The target was an acetyltransferase of the GNAT family from Pseudoalteromonas, possibly a single domain of the protein. Its site comprised a helical stretch from Gln8 to Gln19, the adjoining Glu7, and a loop from Arg26 to Lys29. Nothing here was measured: the structures were predicted, and every statement about binding was inferred from them.

Target sequence: MNVERLEQIAIPLANKFYQAHNVRGRANKQDEVWVVKNPSIIAACRIQNRVDALFLSTLYVDEKWRGKGIAKQIILAALSQHTQPVFTFAYAHLEAFYQAIHFRCVDTLPEELAYMFKAYRQQGRDIIAMKYQA

Starting binder sequence: QQQDDDDDDDDYDEIEYLRAELERVEQMIAAAAEGGDDEARYAELRSLLQDLRDYLQDMETFRDFAAEHQ

This 70-residue minibinder had an acidic N-terminal tail and two helices that faced the site. It served as the first baseline, the best design so far, from which each mutant was made and against which it was judged.

## Mutant 1

R24S/Y55W was predicted to be severely damaging. Binder Arg24, in helix 1, had hydrogen-bonded to target Gln8. Binder Tyr55, in helix 2, had lain against target Asn15, Lys16 and Gln19, hydrogen-bonding to the Asn15 backbone. Serine is much shorter than arginine and tryptophan lacks tyrosine's hydroxyl, but the mutant could not be placed reliably, so neither could be blamed individually.

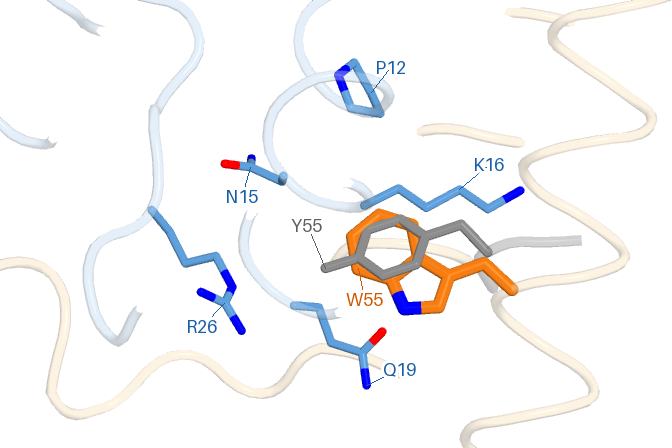
Y55W near target Pro12, Asn15, Lys16, Gln19 and Arg26, with the old side chain gray, the new one orange and target residues blue. Each close-up shows one of several predicted models, with close polar atoms joined by dashes; the text follows the consensus of the predictions, so the two can differ.

## Mutant 2

L18E/L45A/D51R was expected to be a far weaker binder. Binder Leu18 had covered target Pro12, Leu45 had grazed target Ile9, and Asp51 had rested on target Leu13. No dependable binding geometry emerged. A charge against the nonpolar proline ring was one plausible cause.

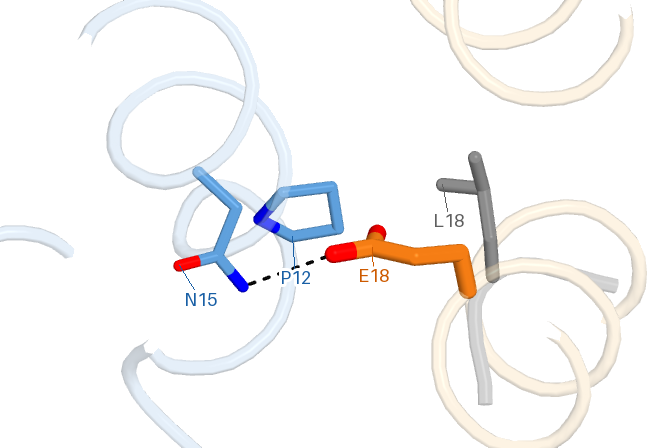
L18E beside target Pro12 and Asn15.

## Mutant 3

F62R was computed to be favorable. Binder Phe62, late in helix 2, had made no lasting contact, whereas arginine lay against target Gln19 as binder Met59 lost that contact. A long side chain with a polar tip probably suited the glutamine. This mutant became the baseline.

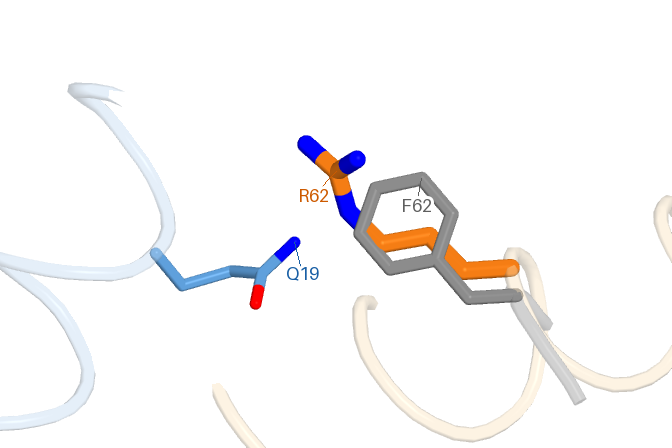
F62R beside target Gln19.

## Mutant 4

R41K/L45F, both in helix 2, was predicted to weaken binding greatly. Binder Arg41 had formed a salt bridge with target Glu7, which lysine failed to keep despite its equal charge. Phe45 lost leucine's light touch on target Ile9, although binder Arg24 gained contact there. Arginine's reach and broad guanidinium group may have mattered, but the phenylalanine could also have contributed.

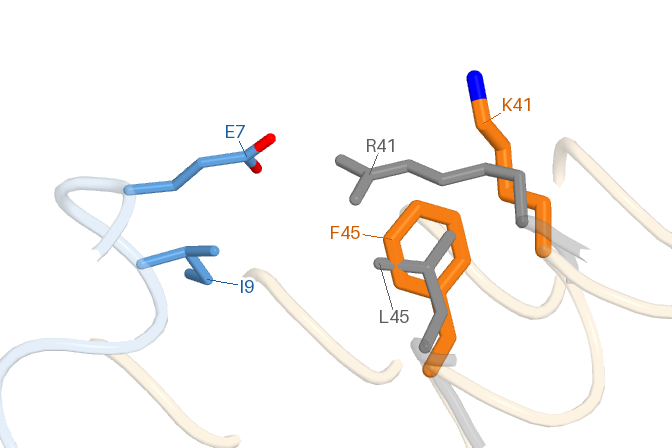
R41K/L45F with target Glu7 and Ile9.

## Mutant 5

A20E/E21M/L48I was predicted to be advantageous. In helix 1, Glu20 formed a salt bridge with target Lys29, where alanine had made no steady contact. Met21 spread over target Gln8, Ile9 and Pro12, where glutamate had met only Pro12, plausibly because a flexible nonpolar chain suited this patch. In helix 2, Ile48 merely brushed target Ile9, Ala10 and Leu13, which leucine had covered, along with Glu7.

Binder Tyr17 also gained contact with target Ile11 and a hydrogen bond to the Gln8 backbone, and binder Tyr55 reached target Pro12. All three replacements were carried forward, their separate shares unknown.

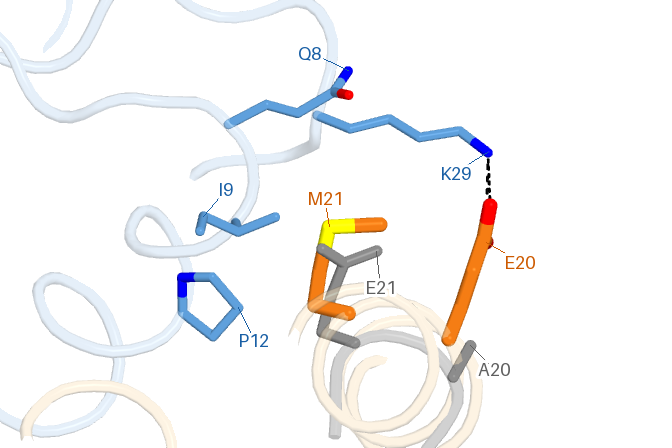
E21M and A20E with target Gln8, Ile9, Pro12 and Lys29.

## Mutant 6

V25W/L52W/Y55S was computed to be highly unfavorable. Binder Val25 had contacted target Ile9, and Leu52 had sat on target Pro12 and Leu13. The prediction gave no trustworthy arrangement. The tryptophans may have crowded these close contacts, while serine removed the ring that had covered target Pro12, Asn15 and Lys16.

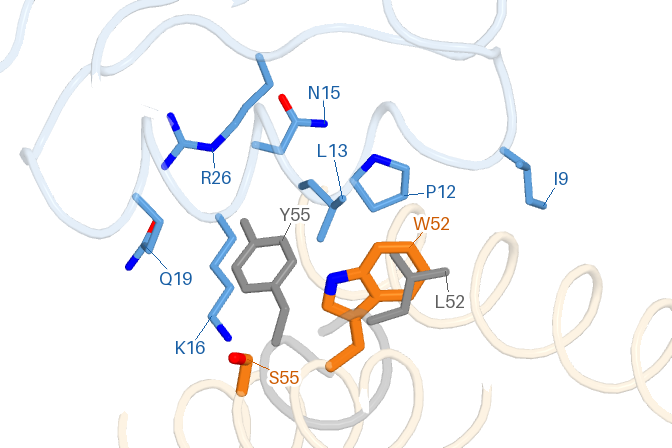
L52W/Y55S among target Ile9, Pro12, Leu13, Asn15, Lys16, Gln19 and Arg26.

## Mutant 7

D6G/R41H was predicted to be harmful. In the tail, Gly6 made a backbone hydrogen bond to target Tyr120, which aspartate had only skimmed, and binder Asp7 paired with target Arg50. However, His41, shorter than arginine and mostly uncharged, lost the salt bridge to target Glu7. That loss, shared with mutant 4, was the likelier cause.

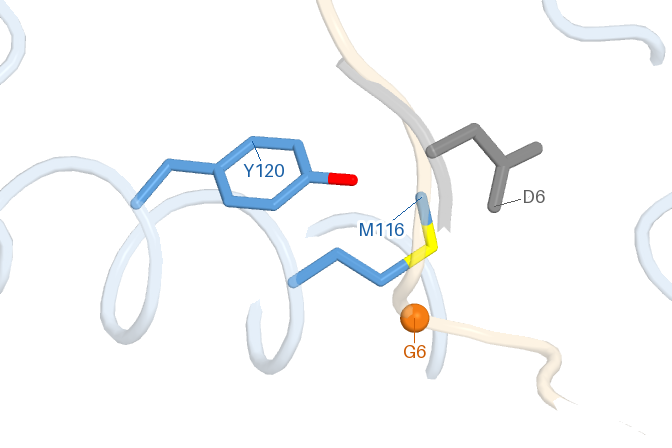
D6G near target Met116 and Tyr120, with the old binder overlaid on the new pose.

## Mutant 8

V25M/E44I was expected to bind much more weakly. Met25 still contacted target Ile9, and Ile44 removed a negative charge near target Glu7, seemingly a benefit. Yet binder Arg41 lost its bridge to Glu7, Met21 left target Gln8, and Asp51 left target Leu13, while the tail's Gln1 reached target Leu94. Either replacement might have unsettled the surrounding interface.

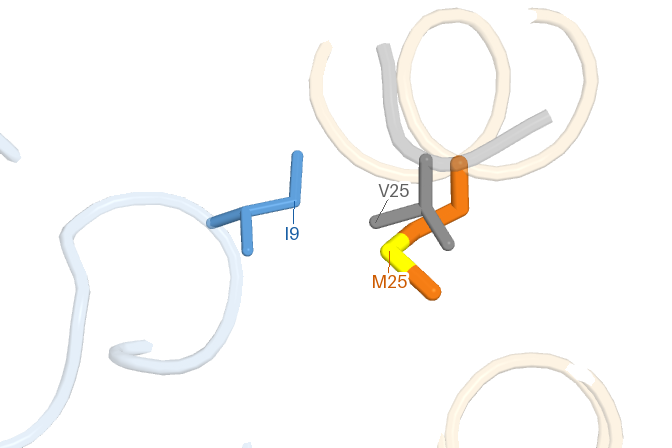
V25M beside target Ile9.

## Mutant 9

Q2I was predicted to be tolerated, without benefit. Binder Gln2 had no steady partner, whereas isoleucine rested on target Ile127. A nonpolar contact at the end of a presumably mobile tail seemed to count for little, and the baseline stood.

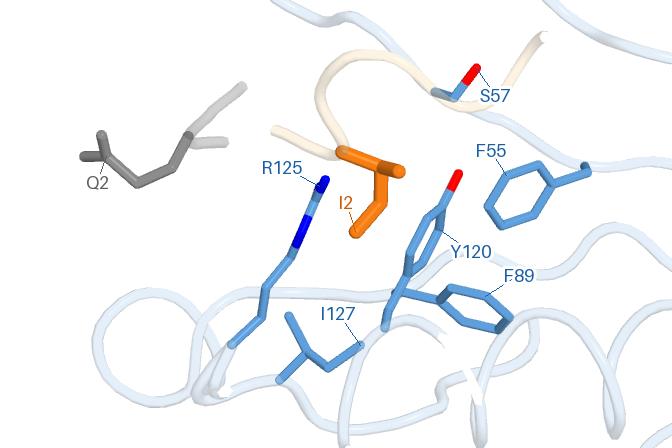
Q2I with target Phe55, Ser57, Phe89, Tyr120, Arg125 and Ile127, the old binder overlaid on the new pose.

## Mutant 10

Y17F/L18V, in helix 1, was predicted to strengthen binding. Phe17 kept tyrosine's contacts with target Ile11, Pro12, Asn28 and Lys29 but gave up the hydrogen bond to the Gln8 backbone. Val18 stayed on target Pro12, as leucine had. The ring therefore appeared to matter more than its hydroxyl, though the contacts did not explain the gain. Both replacements entered the baseline.

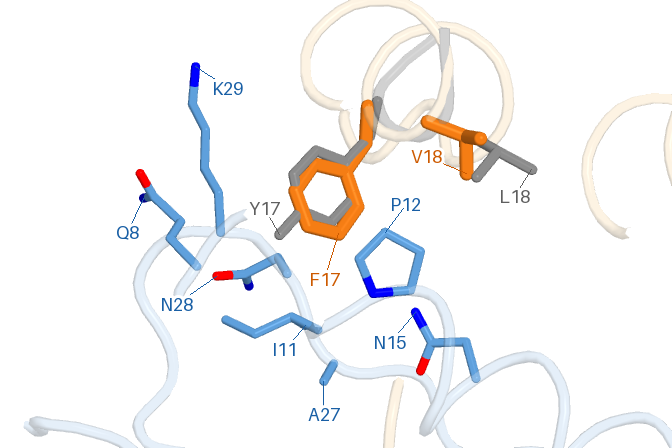
Y17F/L18V among target Gln8, Ile11, Pro12, Asn15, Ala27, Asn28 and Lys29.

## Mutant 11

D7A was computed to be neutral. Binder Asp7, in the tail, had no regular partner, and alanine only grazed target Tyr120. The charge seemed dispensable, but the replacement was not kept.

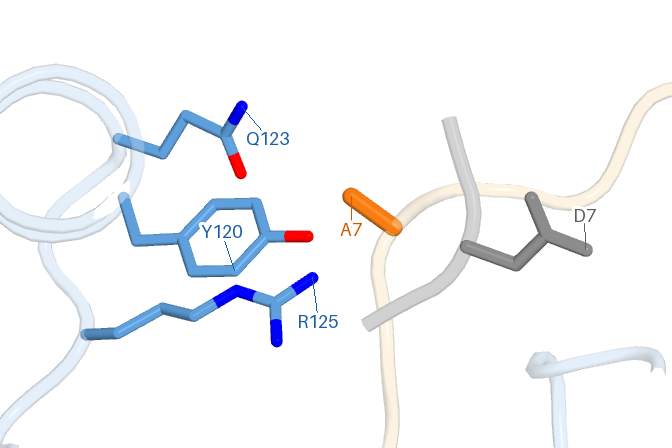
D7A near target Tyr120, Gln123 and Arg125, with the old binder overlaid on the new pose.

## Mutant 12

D4N/A43E left predicted binding essentially unchanged. Unlike aspartate, the tail's Asn4 made a backbone hydrogen bond to target Arg125. Binder position 43, in helix 2, lacked a steady contact before and after. The baseline was retained.

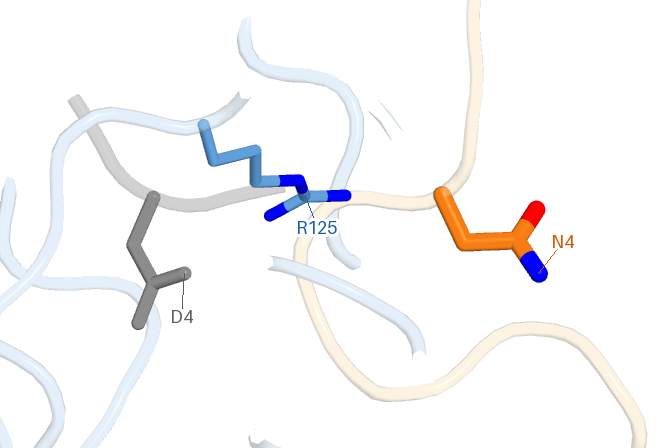
D4N beside target Arg125, with the old binder overlaid on the new pose.

## Mutant 13

Q2L/D4N/D7A was predicted to be harmless but no help. None of the original tail residues had held the target, and of the new ones only Asn4 brushed target Ser57. Its different partner from mutant 12 suggested a tail with no settled position.

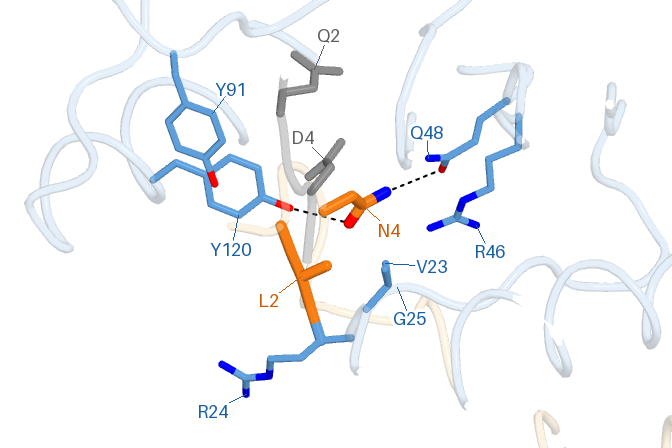
D4N and Q2L with target Val23, Arg24, Gly25, Arg46, Gln48, Tyr91 and Tyr120, the old binder overlaid on the new pose.

## Mutant 14

D58G/D64A, in helix 2, was expected to bind about as well as the baseline. Gly58 lost aspartate's faint contact with target Gln19, and binder position 64 remained uninvolved. Binder Tyr55 also lost its hydrogen bond to the target Asn15 backbone, which thus appeared nonessential.

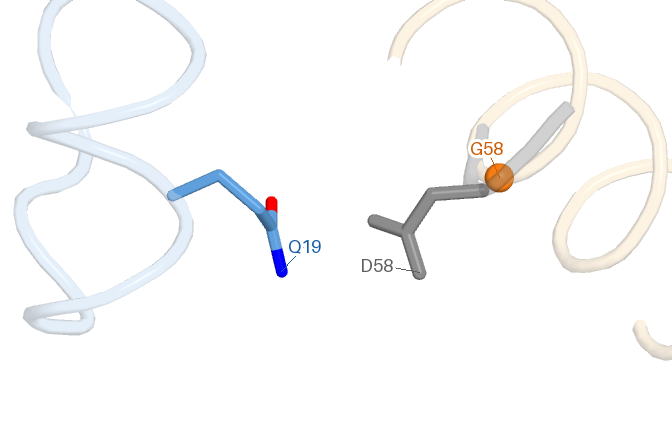
D58G beside target Gln19.

## Mutant 15

V25T/E44Q was computed to be neither favorable nor unfavorable. Thr25, shaped like valine, stayed on target Ile9, and Gln44 lightly touched target Glu7 without glutamate's like charge. The binder shifted, and its Glu14 came away from target Asn15. These conservative replacements fared better than those of mutant 8, but relieving the repulsion brought no net gain.

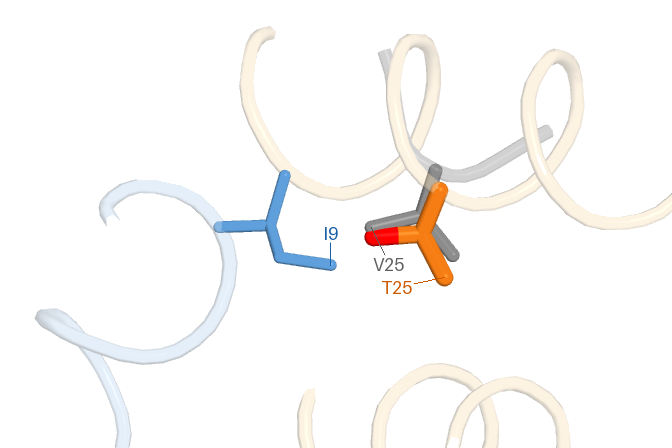
V25T beside target Ile9.

## Mutant 16

D51E was predicted to be tolerated, with no advantage. The longer acid in helix 2 kept its contact with target Leu13 and added a salt bridge to target Lys16, while binder Asp8 paired with target Arg50. Binder Tyr55 lost its hydrogen bond to target Asn15, perhaps offsetting these additions.

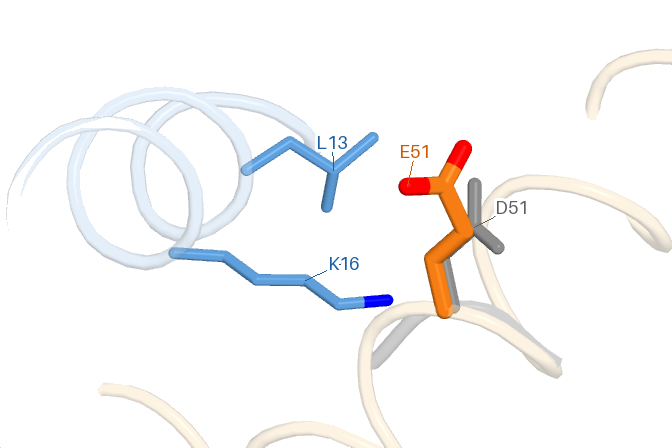
D51E with target Leu13 and Lys16.

## Mutant 17

Q1N/D5Q/D58G made no appreciable difference to computed binding. Previously unengaged tail positions gained glancing contacts, Asn1 with target Leu59 and Gln5 with target Arg24 and Gly25. Gly58 again lost touch with target Gln19, and binder Asp51 bridged to target Lys16, a pairing that once more came without improvement.

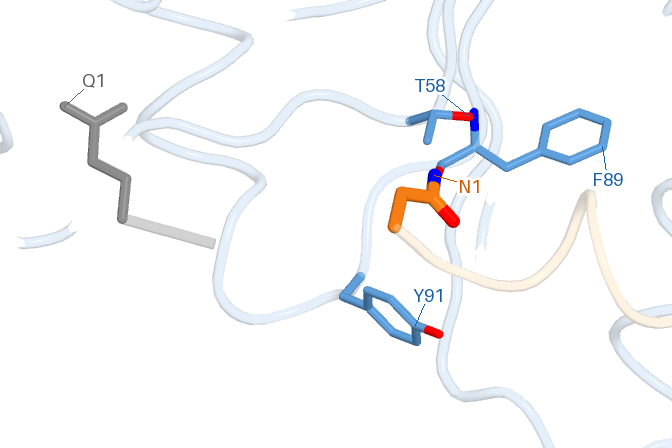
Q1N with target Thr58, Phe89 and Tyr91, the old binder overlaid on the new pose.

## Mutant 18

D5W/D6M was expected to be neither a stronger nor a weaker binder. Neither tail aspartate had held a steady contact. Trp5 settled against target Phe89, Tyr91, Tyr120, Arg125 and Ile127, while Met6 met target Phe55, Ser57 and Phe89 and made a backbone hydrogen bond with target Gly25. Binder Gln1 and Gln3 also gained contacts. Nonpolar side chains suit such an aromatic surface, so the contacts did not explain the lack of benefit.

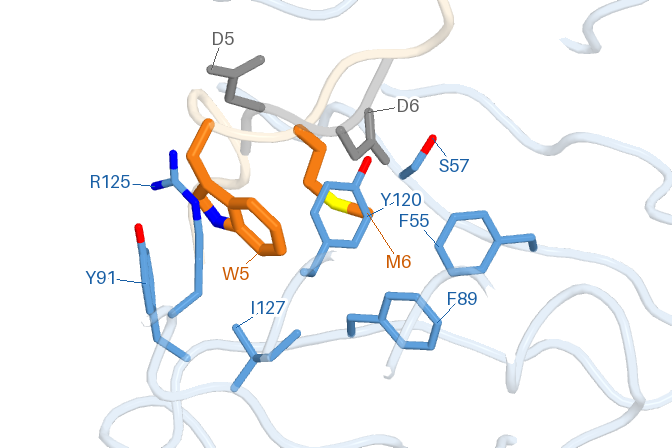
D6M and D5W among target Phe55, Ser57, Phe89, Tyr91, Tyr120, Arg125 and Ile127.

## Mutant 19

E20H was predicted to be harmless. Histidine only grazed target Lys29, where binder Glu20 had formed a salt bridge. This isolated test suggested that the bridge contributed little, and that mutant 5 had probably owed more to its other replacements.

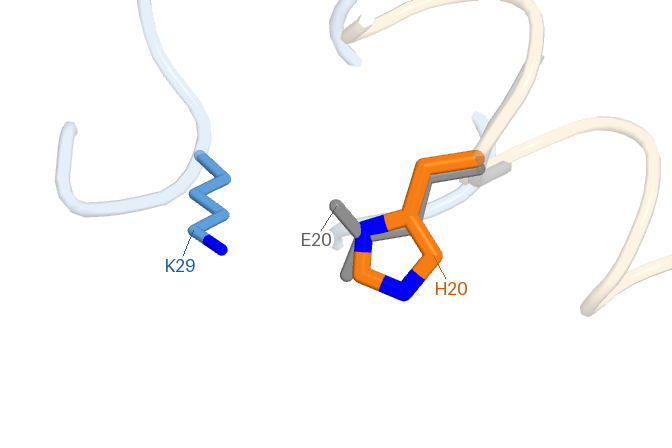
E20H beside target Lys29.

## The final design

The best design was mutant 10, carrying Y17F/L18V/A20E/E21M/L48I/F62R. It was expected to be a much stronger binder than the starting design, and its interface was predicted with confidence.

Final binder sequence: QQQDDDDDDDDYDEIEFVREMLERVEQMIAAAAEGGDDEARYAELRSILQDLRDYLQDMETRRDFAAEHQ

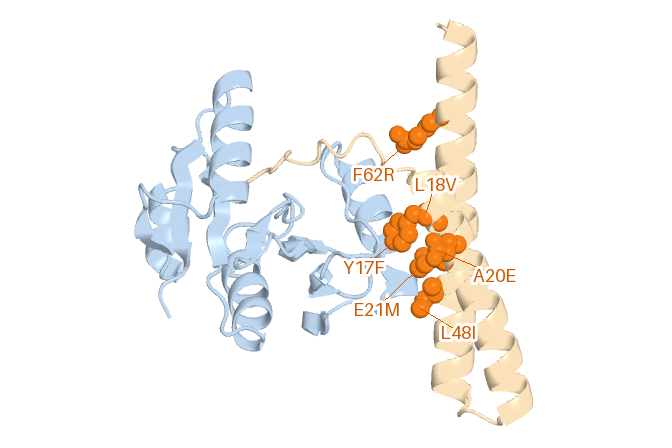
The final complex, with the target pale blue, the binder pale orange and side chains that differ from the start as orange spheres.

The predictions favored a nonpolar core over target Ile9, Ile11, Pro12 and Leu13. The binder supplied it with an aromatic ring at 17, compact side chains at 18 and 25, methionines at 21 and 28, and leucine at 52. Binder Tyr55 extended the cover to target Asn15 and Lys16, and both mutants that replaced it were predicted to fare badly, although each carried other changes.

Around this core, the predictions favored binder Arg41 against target Glu7, since every mutant seen to lose that bridge ranked lower, and binder Arg62 against target Gln19, the only gain traced to a single replacement. Binder Glu14 paired with target Arg26 throughout the comparison of first and final designs but was never varied, and binder Arg24 retained its hydrogen bond to target Gln8.

The changes to avoid, each inferred from combined replacements, were bulkier residues at binder positions 25, 45 and 52, a charge at 18, and substitutes for Arg24, Arg41 or Tyr55. Extra tail contacts and salt bridges to target Lys16 or Lys29 offered little predicted return.